# Engineering a nanobody against the human PAC1 receptor

The target is the human pituitary adenylate cyclase-activating polypeptide type I (PAC1) receptor.

Target sequence: MGSMAHSDGIFKKEQAMCLEKIQRANELMGFNDSSPGCPGMWDNITCWKPAHVGEMVLVSCPELFRIFNPDQDMGVVSRNCTEDGWSEPFPHYFDACGFDEYESET

Starting nanobody, numbered sequentially along the chain: QVQLVESGGGLVQPGGSLRLSCAASGFTFTDHVMNWYRQVPGQGLEWVTSITPDGIAQYADSVKGRFTVSRDNPKSTVSLQMNSLKPEDTGVYYCMASDIKAPFNDHWGQGTQVTVSS

The predicted pose of the binder on its target:
Amino acid sequence: MGSMAHSDGIFKKEQAMCLEKIQRANELMGFNDSSPGCPGMWDNITCWKPAHVGEMVLVSCPELFRIFNPDQDMGVVSRNCTEDGWSEPFPHYFDACGFDEYESET
Amino acid sequence: QVQLVESGGGLVQPGGSLRLSCAASGFTFTDHVMNWYRQVPGQGLEWVTSITPDGIAQYADSVKGRFTVSRDNPKSTVSLQMNSLKPEDTGVYYCMASDIKAPFNDHWGQGTQVTVSS
């Protein structure tokens, strides 16, 4: 019963919740002359909050990964906010969480 | 009850040093990236530095080489050593905890004033 289609549906709900959180965060930051530098972003797995240039943001692996490995410490993924925008995740999700990014556009 | 309490601010001459401290309680300290921000009067909030639970630090270009962040996980404290202070470092310094498991759930302290003036 646990198919890719089921996991994909969970991520689409997470995407909608993330986009709402990002919209609110961007509206709050948009009223401040101190722009964050990197806008909030949904990367198909993680909801990244807005950040300043130079900041490194850390997020633990999604709760779904914890279900697969309940006795293991949750992995952590980081991204740097650069002058050119967000870096790629480090480590890559497979290395950090044991899970490649789901590809909703494929 | 979440609390972040900054201390160590004050008046110092240019070229001087200060050490800020932030005592944390009410949350799992090692689940959080600890941050220092500052607000200069009449300007927006500026990110200064961050330190991960395992001690990896990042710094804004304006403070790199002069400021050093550290954390003591058993004591739930984060410190900011500020050397070679300049008048432009003047502002209110805030400690902020960012939960890596709930990244939009930030906890902010009340701030401590740093004034660099001759």
């Amino acid at each position: 019963m646990g198919s890719m289609a089921h996991s994909d549906g969970i991520f689409k709900k997470e995407q909608a919740m993330c986009l709402e959180k990002i919209q609110r965060a961007n509206e709050l930051m948009g009223f401040n002359d101190s722009s964050p530098g990197c806008p909030g972003m949904w990367d198909n797995i993680t909801c990244w909050k807005p950040a300043h240039v130079g900041e490194m943001v850390l997020v633990s692996c999604p709760e779904l990964f914890r279900i697969f490995n309940p006795d293991q410490d949750m992995g952590v993924v980081s991204r740097n906010c650069t002058e050119d925008g967000w870096s790629e995740p480090f480590p890559h999700y497979f290395d950090a969480c044991g899970f490649d990014e789901y590809e909703s556009e494929t | 009850q979440v609390q972040l309490v900054e201390s160590g601010g004050g008046l110092v001459q240019p070229g001087g040093s200060l050490r800020l401290s932030c005592a944390a309680s009410g949350f799992t300290f090692t689940d959080h990236v600890m941050n220092w921000y500052r607000q200069v009067p009449g300007q927006g909030l500026e990110w200064v530095t961050s330190i991960t639970p395992d001690g990896i630090a990042q710094y804004a270009d304006s403070v790199k080489g002069r400021f050093t962040v550290s954390r003591d996980n058993p004591k739930s404290t984060v410190s900011l050593q500020m050397n070679s202070l300049k008048p432009e470092d003047t502002g209110v310094y805030y400690c902020m905890a960012s939960d890596i498991k709930a990244p939009f759930n930030d906890h902010w302290g009340q701030g401590t004033q740093v004034t660099v003036s001759s």

All structures and binding effects described here are computed, not measured.

## Step 1: Thr52Ile, Ser98Tyr and Pro103Asn

In the binder's CDR2, Thr52 rests against target Leu58. In CDR3, Ser98 and the backbone of Pro103 hydrogen-bond to target Lys49, and the proline also meets Val59. The variant is predicted to perform on par with the starting nanobody, which remains the working design.

The binder shifts: Ile52 meets target Val76, Tyr98 lies against Lys49 and Val57 and bonds to the Leu58 backbone, and Asn103 only grazes Lys49. Gains and losses apparently cancel.

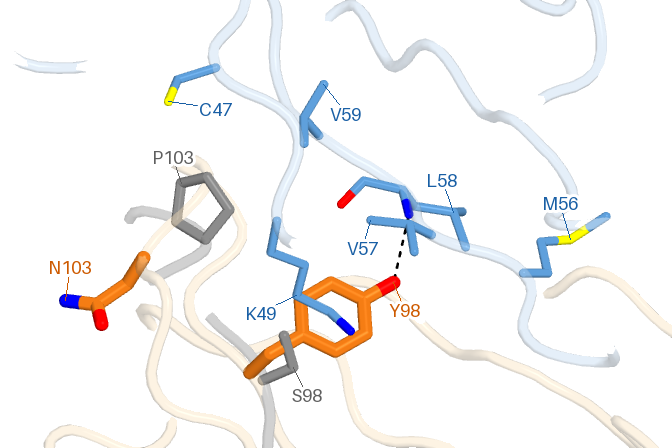
Ser98Tyr and Pro103Asn near target Lys49, Val57 and Leu58, with old side chains gray, new ones orange and target residues blue. Only one of the repeated predictions is pictured each time, with dashes for its possible hydrogen bonds; the text goes by what most predictions agree on, which may be fewer bonds.

## Step 2: Ile56Ser, Ser98Ala and Asp106Ile

Binder Ile56, in CDR2, brushes target Met56, while Ser98 and Asp106 hold Lys49 through a hydrogen bond and a salt bridge. Against the working design, these replacements likely lose heavily on binding.

No reliable complex emerges. Neither alanine nor isoleucine offers a polar side chain, so the lysine's charge may be left without a partner.

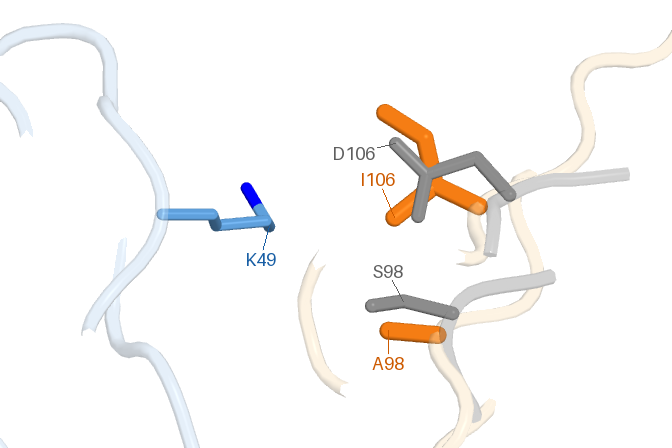
Asp106Ile and Ser98Ala beside target Lys49.

## Step 3: Ala102Pro and Pro103Phe

Within CDR3, Ala102 has no lasting target contact, and Pro103 touches target Lys49 and Val59. The predicted effect of the pair is to reduce binding.

Pro102 forms a backbone hydrogen bond with target Cys47, and Phe103 reaches that cysteine and the helix residues Glu14, Met17 and Cys18. These gains do not explain the decline, although giving up the Pro103 bond to Lys49 may contribute.

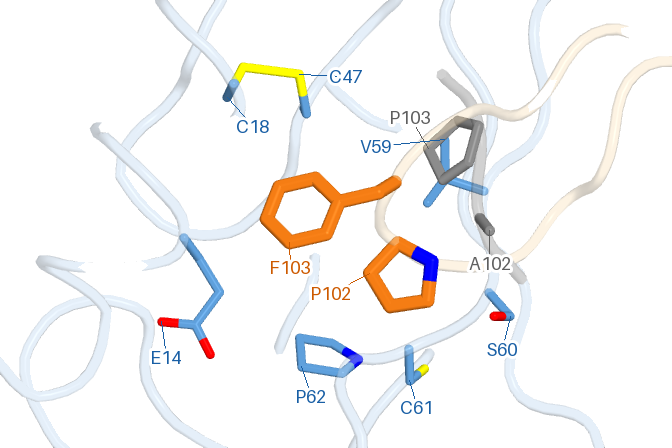
Pro103Phe and Ala102Pro near target Glu14, Cys18 and Cys47, with the old binder laid onto the new pose.

## Step 4: Ile100Gly and Phe104Leu

Binder Ile100 lies along the target strand at Leu58, Val59 and Ser60, pairing its backbone with Ser60. Phe104 sits between the target's helix (Lys21, Ile22, Ala25) and loop (Cys47, Trp48, Lys49). The variant is expected to bind far more loosely than the working design.

Its placement is uncertain. Both replacements remove nonpolar surface, and glycine may also make CDR3 too flexible.

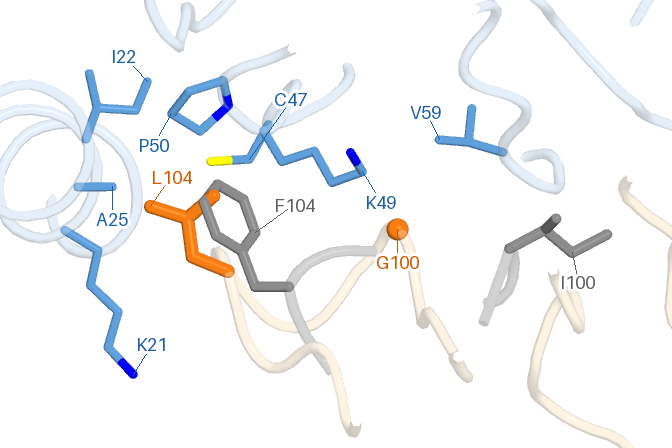
Phe104Leu and Ile100Gly with target Lys21, Ala25, Cys47 and Val59.

## Step 5: Ile56Phe, Ile100Phe and Phe104Asn

Binder Ile56 skims target Met56, Ile100 covers the strand around Leu58, and Phe104 fills the space between helix and loop. The predicted strength of binding shrinks sharply.

No pose can be trusted. Asparagine is a small, polar substitute for a phenyl ring, and a ring at position 100 may crowd the strand, but the effects cannot be separated.

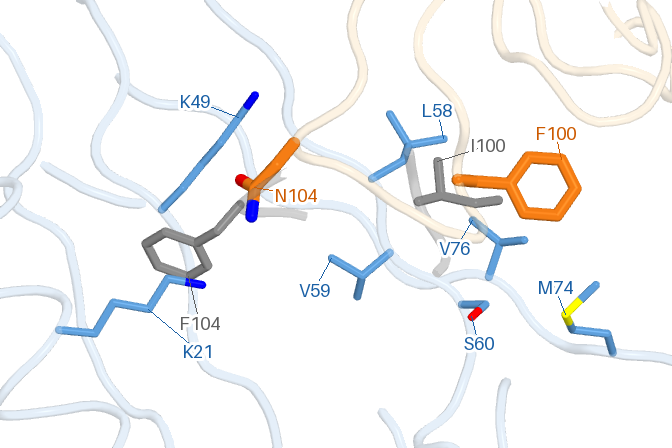
Ile100Phe and Phe104Asn with target Lys21, Lys49, Leu58 and Val59.

## Step 6: Ile100Met, Lys101Leu and Asp106Tyr

In CDR3, Ile100 pairs with target Ser60, Lys101 hardly reaches that serine, and Asp106 neutralizes Lys49. The computed verdict is strongly detrimental.

The binder finds no dependable position. Tyrosine cannot supply the salt bridge, and flexible methionine may support the strand pairing less well than a β-branched residue.

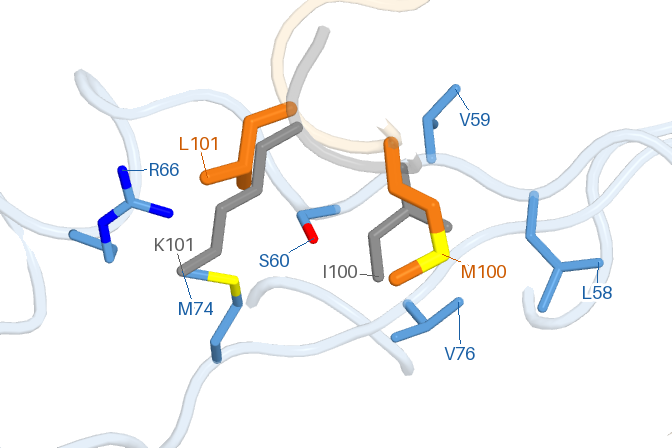
Ile100Met and Lys101Leu near target Leu58, Val59 and Ser60.

## Step 7: Ser98Glu, Ile100Val and Asp106Glu

Binder Ser98 and Asp106 share target Lys49, while Ile100 lies on the Leu58–Ser60 strand. The variant is predicted to perform worse than the working design.

Both glutamates form salt bridges with Lys49. Val100 keeps the Ser60 hydrogen bonds and touches target Leu58, Val59 and Met74. The contacts show no clear defect, though long, flexible acids may be costly to hold in place.

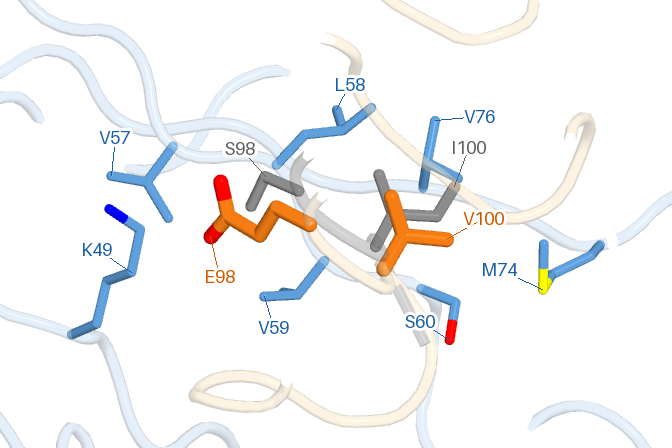
Ile100Val and Ser98Glu with target Lys49, Leu58, Ser60 and Met74.

## Step 8: Lys101Ala, Pro103Lys and Phe104Met

Binder Lys101 is marginal to target Ser60, Pro103 contacts Lys49 and Val59, and Phe104 nestles between Lys21 and Trp48. Against the working design, this set likely loses by a wide margin.

The complex cannot be modelled reliably. Methionine lacks the ring's flat surface, and Lys103 could bring positive charge close to the target's lysines.

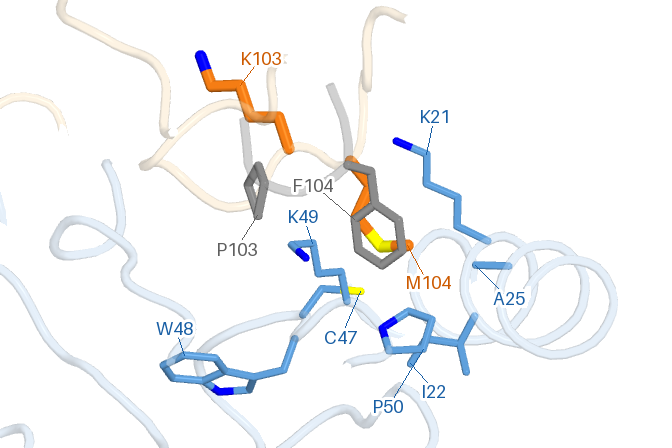
Phe104Met and Pro103Lys near target Lys21, Trp48 and Lys49.

## Step 9: Thr52His and Gln58Arg

In CDR2, Thr52 touches target Leu58, and Gln58 touches target Met56. The predicted effect of these replacements is to improve binding, and the variant becomes the working design.

Binder His52 contacts both target residues and hydrogen-bonds to the Met56 backbone. Arg58 lies along Met56 and bonds to Asn80 and the Gly54 backbone. The longer side chains seem to reach polar groups that their predecessors miss, though neither is tested alone.

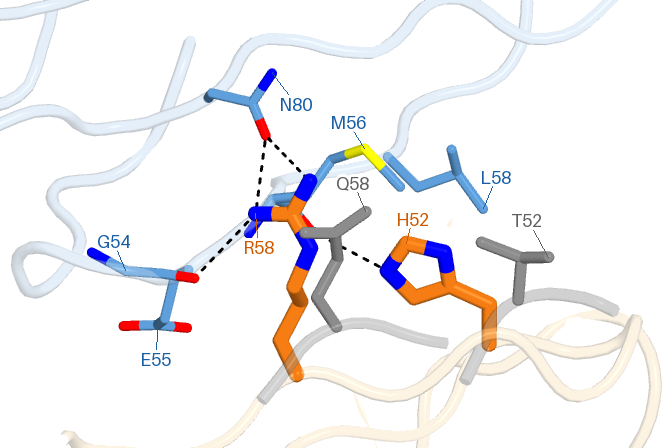
Gln58Arg and Thr52His with target Gly54, Met56, Leu58 and Asn80.

## Step 10: Asn35Leu and Ile100Tyr

Binder Asn35, in CDR1, scarcely contacts target Glu55, while Ile100 rests on Leu58 and Val59 and bonds to Ser60. The variant is expected to bind much more loosely than the working design.

Leu35 remains peripheral. Tyr100 keeps Leu58 and the backbone pairing, but trades Val59 for Val76 and loses its other bond to Ser60. The ring may fit the strand poorly, although Leu35 could also disturb the nanobody itself.

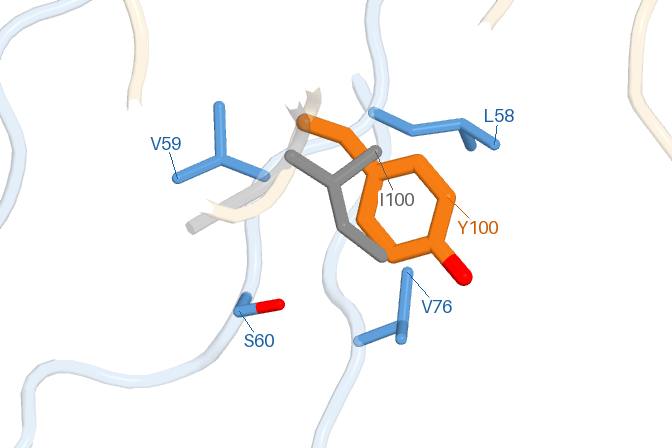
Ile100Tyr against target Leu58, Val59, Ser60 and Val76.

## Step 11: Phe104Leu and Asp106Asn

Binder Phe104 now contacts target Lys21, Ala25, Cys47, Trp48 and Lys49, and Asp106 forms its salt bridge with Lys49. With these replacements, the modelled strength of binding shrinks.

Leu104 no longer reaches Ala25 or Trp48. Neutral Asn106 makes no steady contact, and binder Ser98 also releases Lys49. Even these conservative changes suggest that ring size and negative charge matter here.

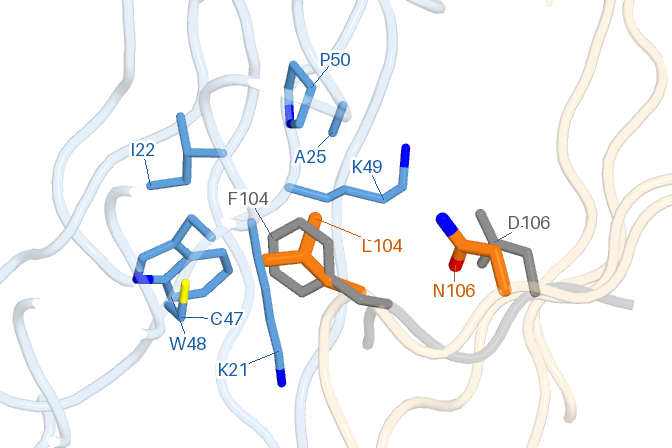
Phe104Leu and Asp106Asn near target Ala25, Trp48 and Lys49.

## Step 12: Asn35Leu, His52Phe and Pro103Val

Binder Asn35 lies at the fringe of target Glu55, His52 bonds to the Met56 backbone, and Pro103 touches Lys49 and Val59. The predicted verdict is detrimental.

Leu35 again adds little. Phe52 still covers target Met56 and Leu58 but cannot make the hydrogen bond. Val103 contacts Cys47 instead of Lys49, and binder Phe104 loses Trp48. The lost polar contacts are a plausible cause.

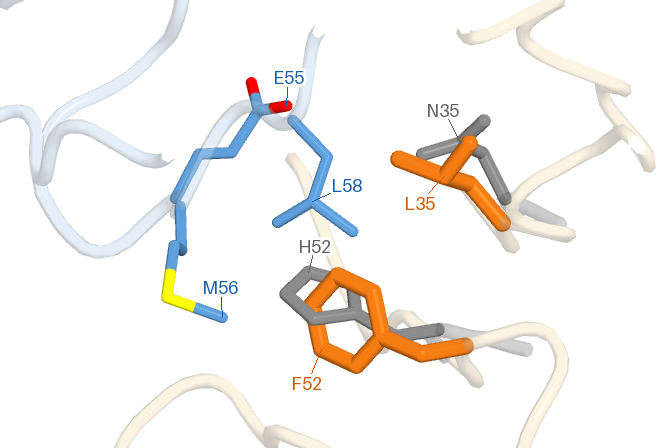
His52Phe and Asn35Leu with target Glu55, Met56 and Leu58.

## Step 13: His52Trp, Ile100Thr and Asp106Gly

Binder His52 sits on target Met56 and Leu58, Ile100 follows the same strand, and Asp106 pairs with Lys49. The variant is predicted to perform far worse than the working design.

No convincing pose results. Tryptophan may be too bulky, threonine puts a hydroxyl on a nonpolar patch, and glycine removes the charge. Any of these could be responsible.

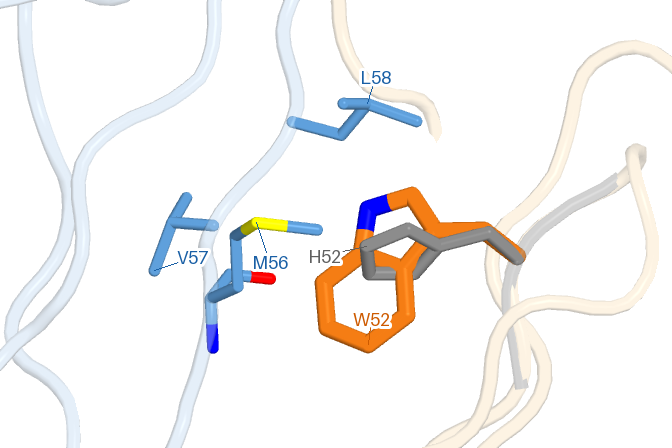
His52Trp near target Met56 and Leu58, with the variant laid onto the earlier design's pose.

## Step 14: Val33Ile, Arg58Val and Phe104Ser

Binder Val33, in CDR1, touches target Leu58. Arg58 bonds to Gly54 and Asn80, and Phe104 spans the helix and loop. Against the working design, the variant likely loses badly on binding.

Its pose is unresolved. Valine cannot reproduce arginine's hydrogen bonds, and serine probably leaves the phenylalanine site largely empty, obscuring any effect of Ile33.

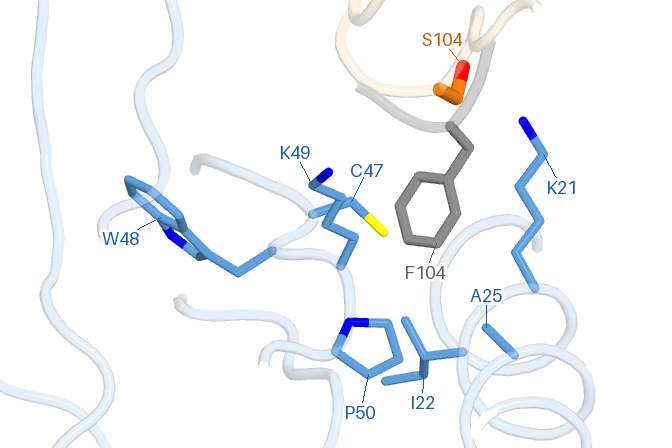
Phe104Ser among target Lys21, Ala25, Cys47 and Trp48.

## Step 15: Ser98Asp, Ala102Pro and Pro103Phe

Binder Ser98 and Pro103 both bond to target Lys49, while Ala102 has no consistent partner. The predicted effect is to improve binding, and this variant becomes the working design.

Asp98 forms a salt bridge with Lys49. Pro102 pairs its backbone with target Cys47 and touches Pro62, while Phe103 lies against Met17, Cys18, Lys21 and Cys47. The binder's framework residues Tyr37 and Leu45 gain target Met29, and Leu45 bonds to the Leu28 backbone, although His52 loses its bond to Met56.

The same replacements at 102 and 103 fared worse in step 3. Asp98 may compensate for the lost Pro103 bond to Lys49, but CDR2 also differs, so the aspartate cannot take sole credit.

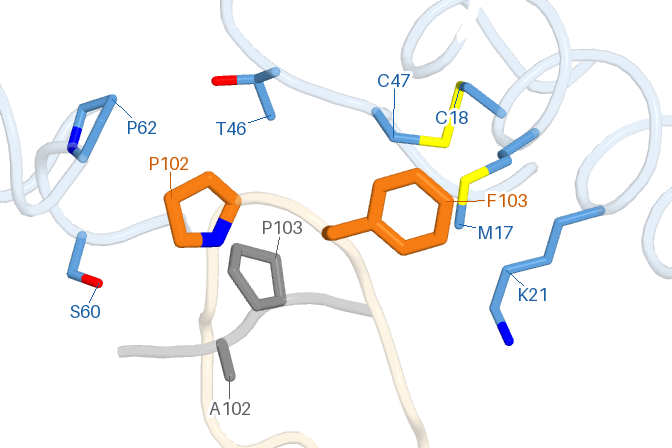
Pro103Phe and Ala102Pro near target Met17, Cys18, Cys47 and Pro62, with the old binder laid onto the new pose.

## Step 16: Arg58Gln and Phe103Pro

Binder Arg58 bonds to target Gly54 and Asn80, and Phe103 covers the helix around Cys18. With both starting residues restored, the variant is expected to bind far more loosely than the working design.

Gln58 bonds to the target's Met56 backbone instead, and Pro103 makes only a backbone bond to Lys21. Binder Pro102 loses Cys47 and Pro62, and Leu45 loses Met29, suggesting that Pro102 depends on its neighbor to hold the loop in place.

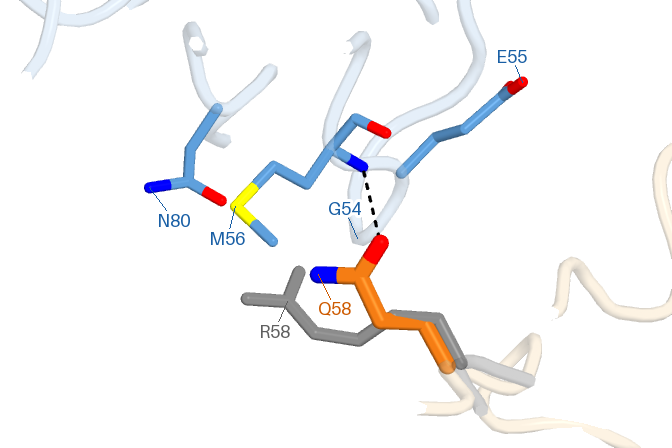
Arg58Gln with target Gly54, Met56 and Asn80.

## What the target asks of a binder

The best design comes from step 15 and carries Thr52His, Gln58Arg, Ser98Asp, Ala102Pro and Pro103Phe. It has a confidently modelled interface and is predicted to bind far better than the starting nanobody.

Final sequence: QVQLVESGGGLVQPGGSLRLSCAASGFTFTDHVMNWYRQVPGQGLEWVTSIHPDGIARYADSVKGRFTVSRDNPKSTVSLQMNSLKPEDTGVYYCMADDIKPFFNDHWGQGTQVTVSS

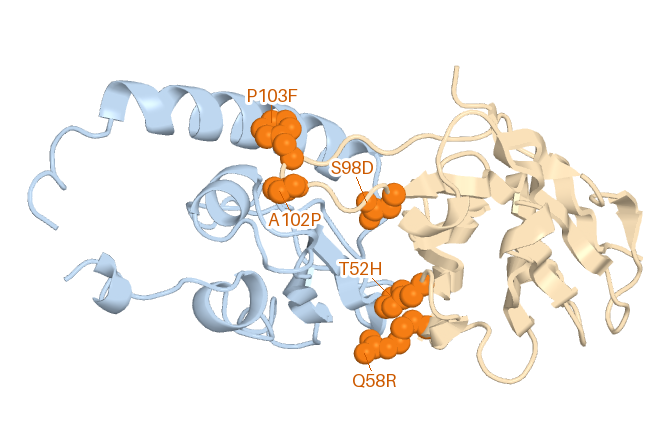
The final complex, with the target pale blue, the binder pale orange and side chains that differ from the start as orange spheres.

The predictions favor a CDR3 with Ile100 on the target's Leu58–Ser60 strand, Phe104 between helix and loop, and short acids at 98 and 106 facing Lys49. In that setting, Pro102 and Phe103 together extend the interface over target Cys47 and the helix. CDR2 favors a histidine at 52 against target Leu58 and a long hydrogen-bond donor, arginine, at 58. Binder Val33, Tyr37, Leu45 and Trp47 complete the surface.

The predictions disfavor smaller or nonaromatic residues at 104, loss of charge at 106, and bulky, polar or flexible substitutes for Ile100. Because every variant combines replacements, these preferences are best read as patterns rather than isolated effects.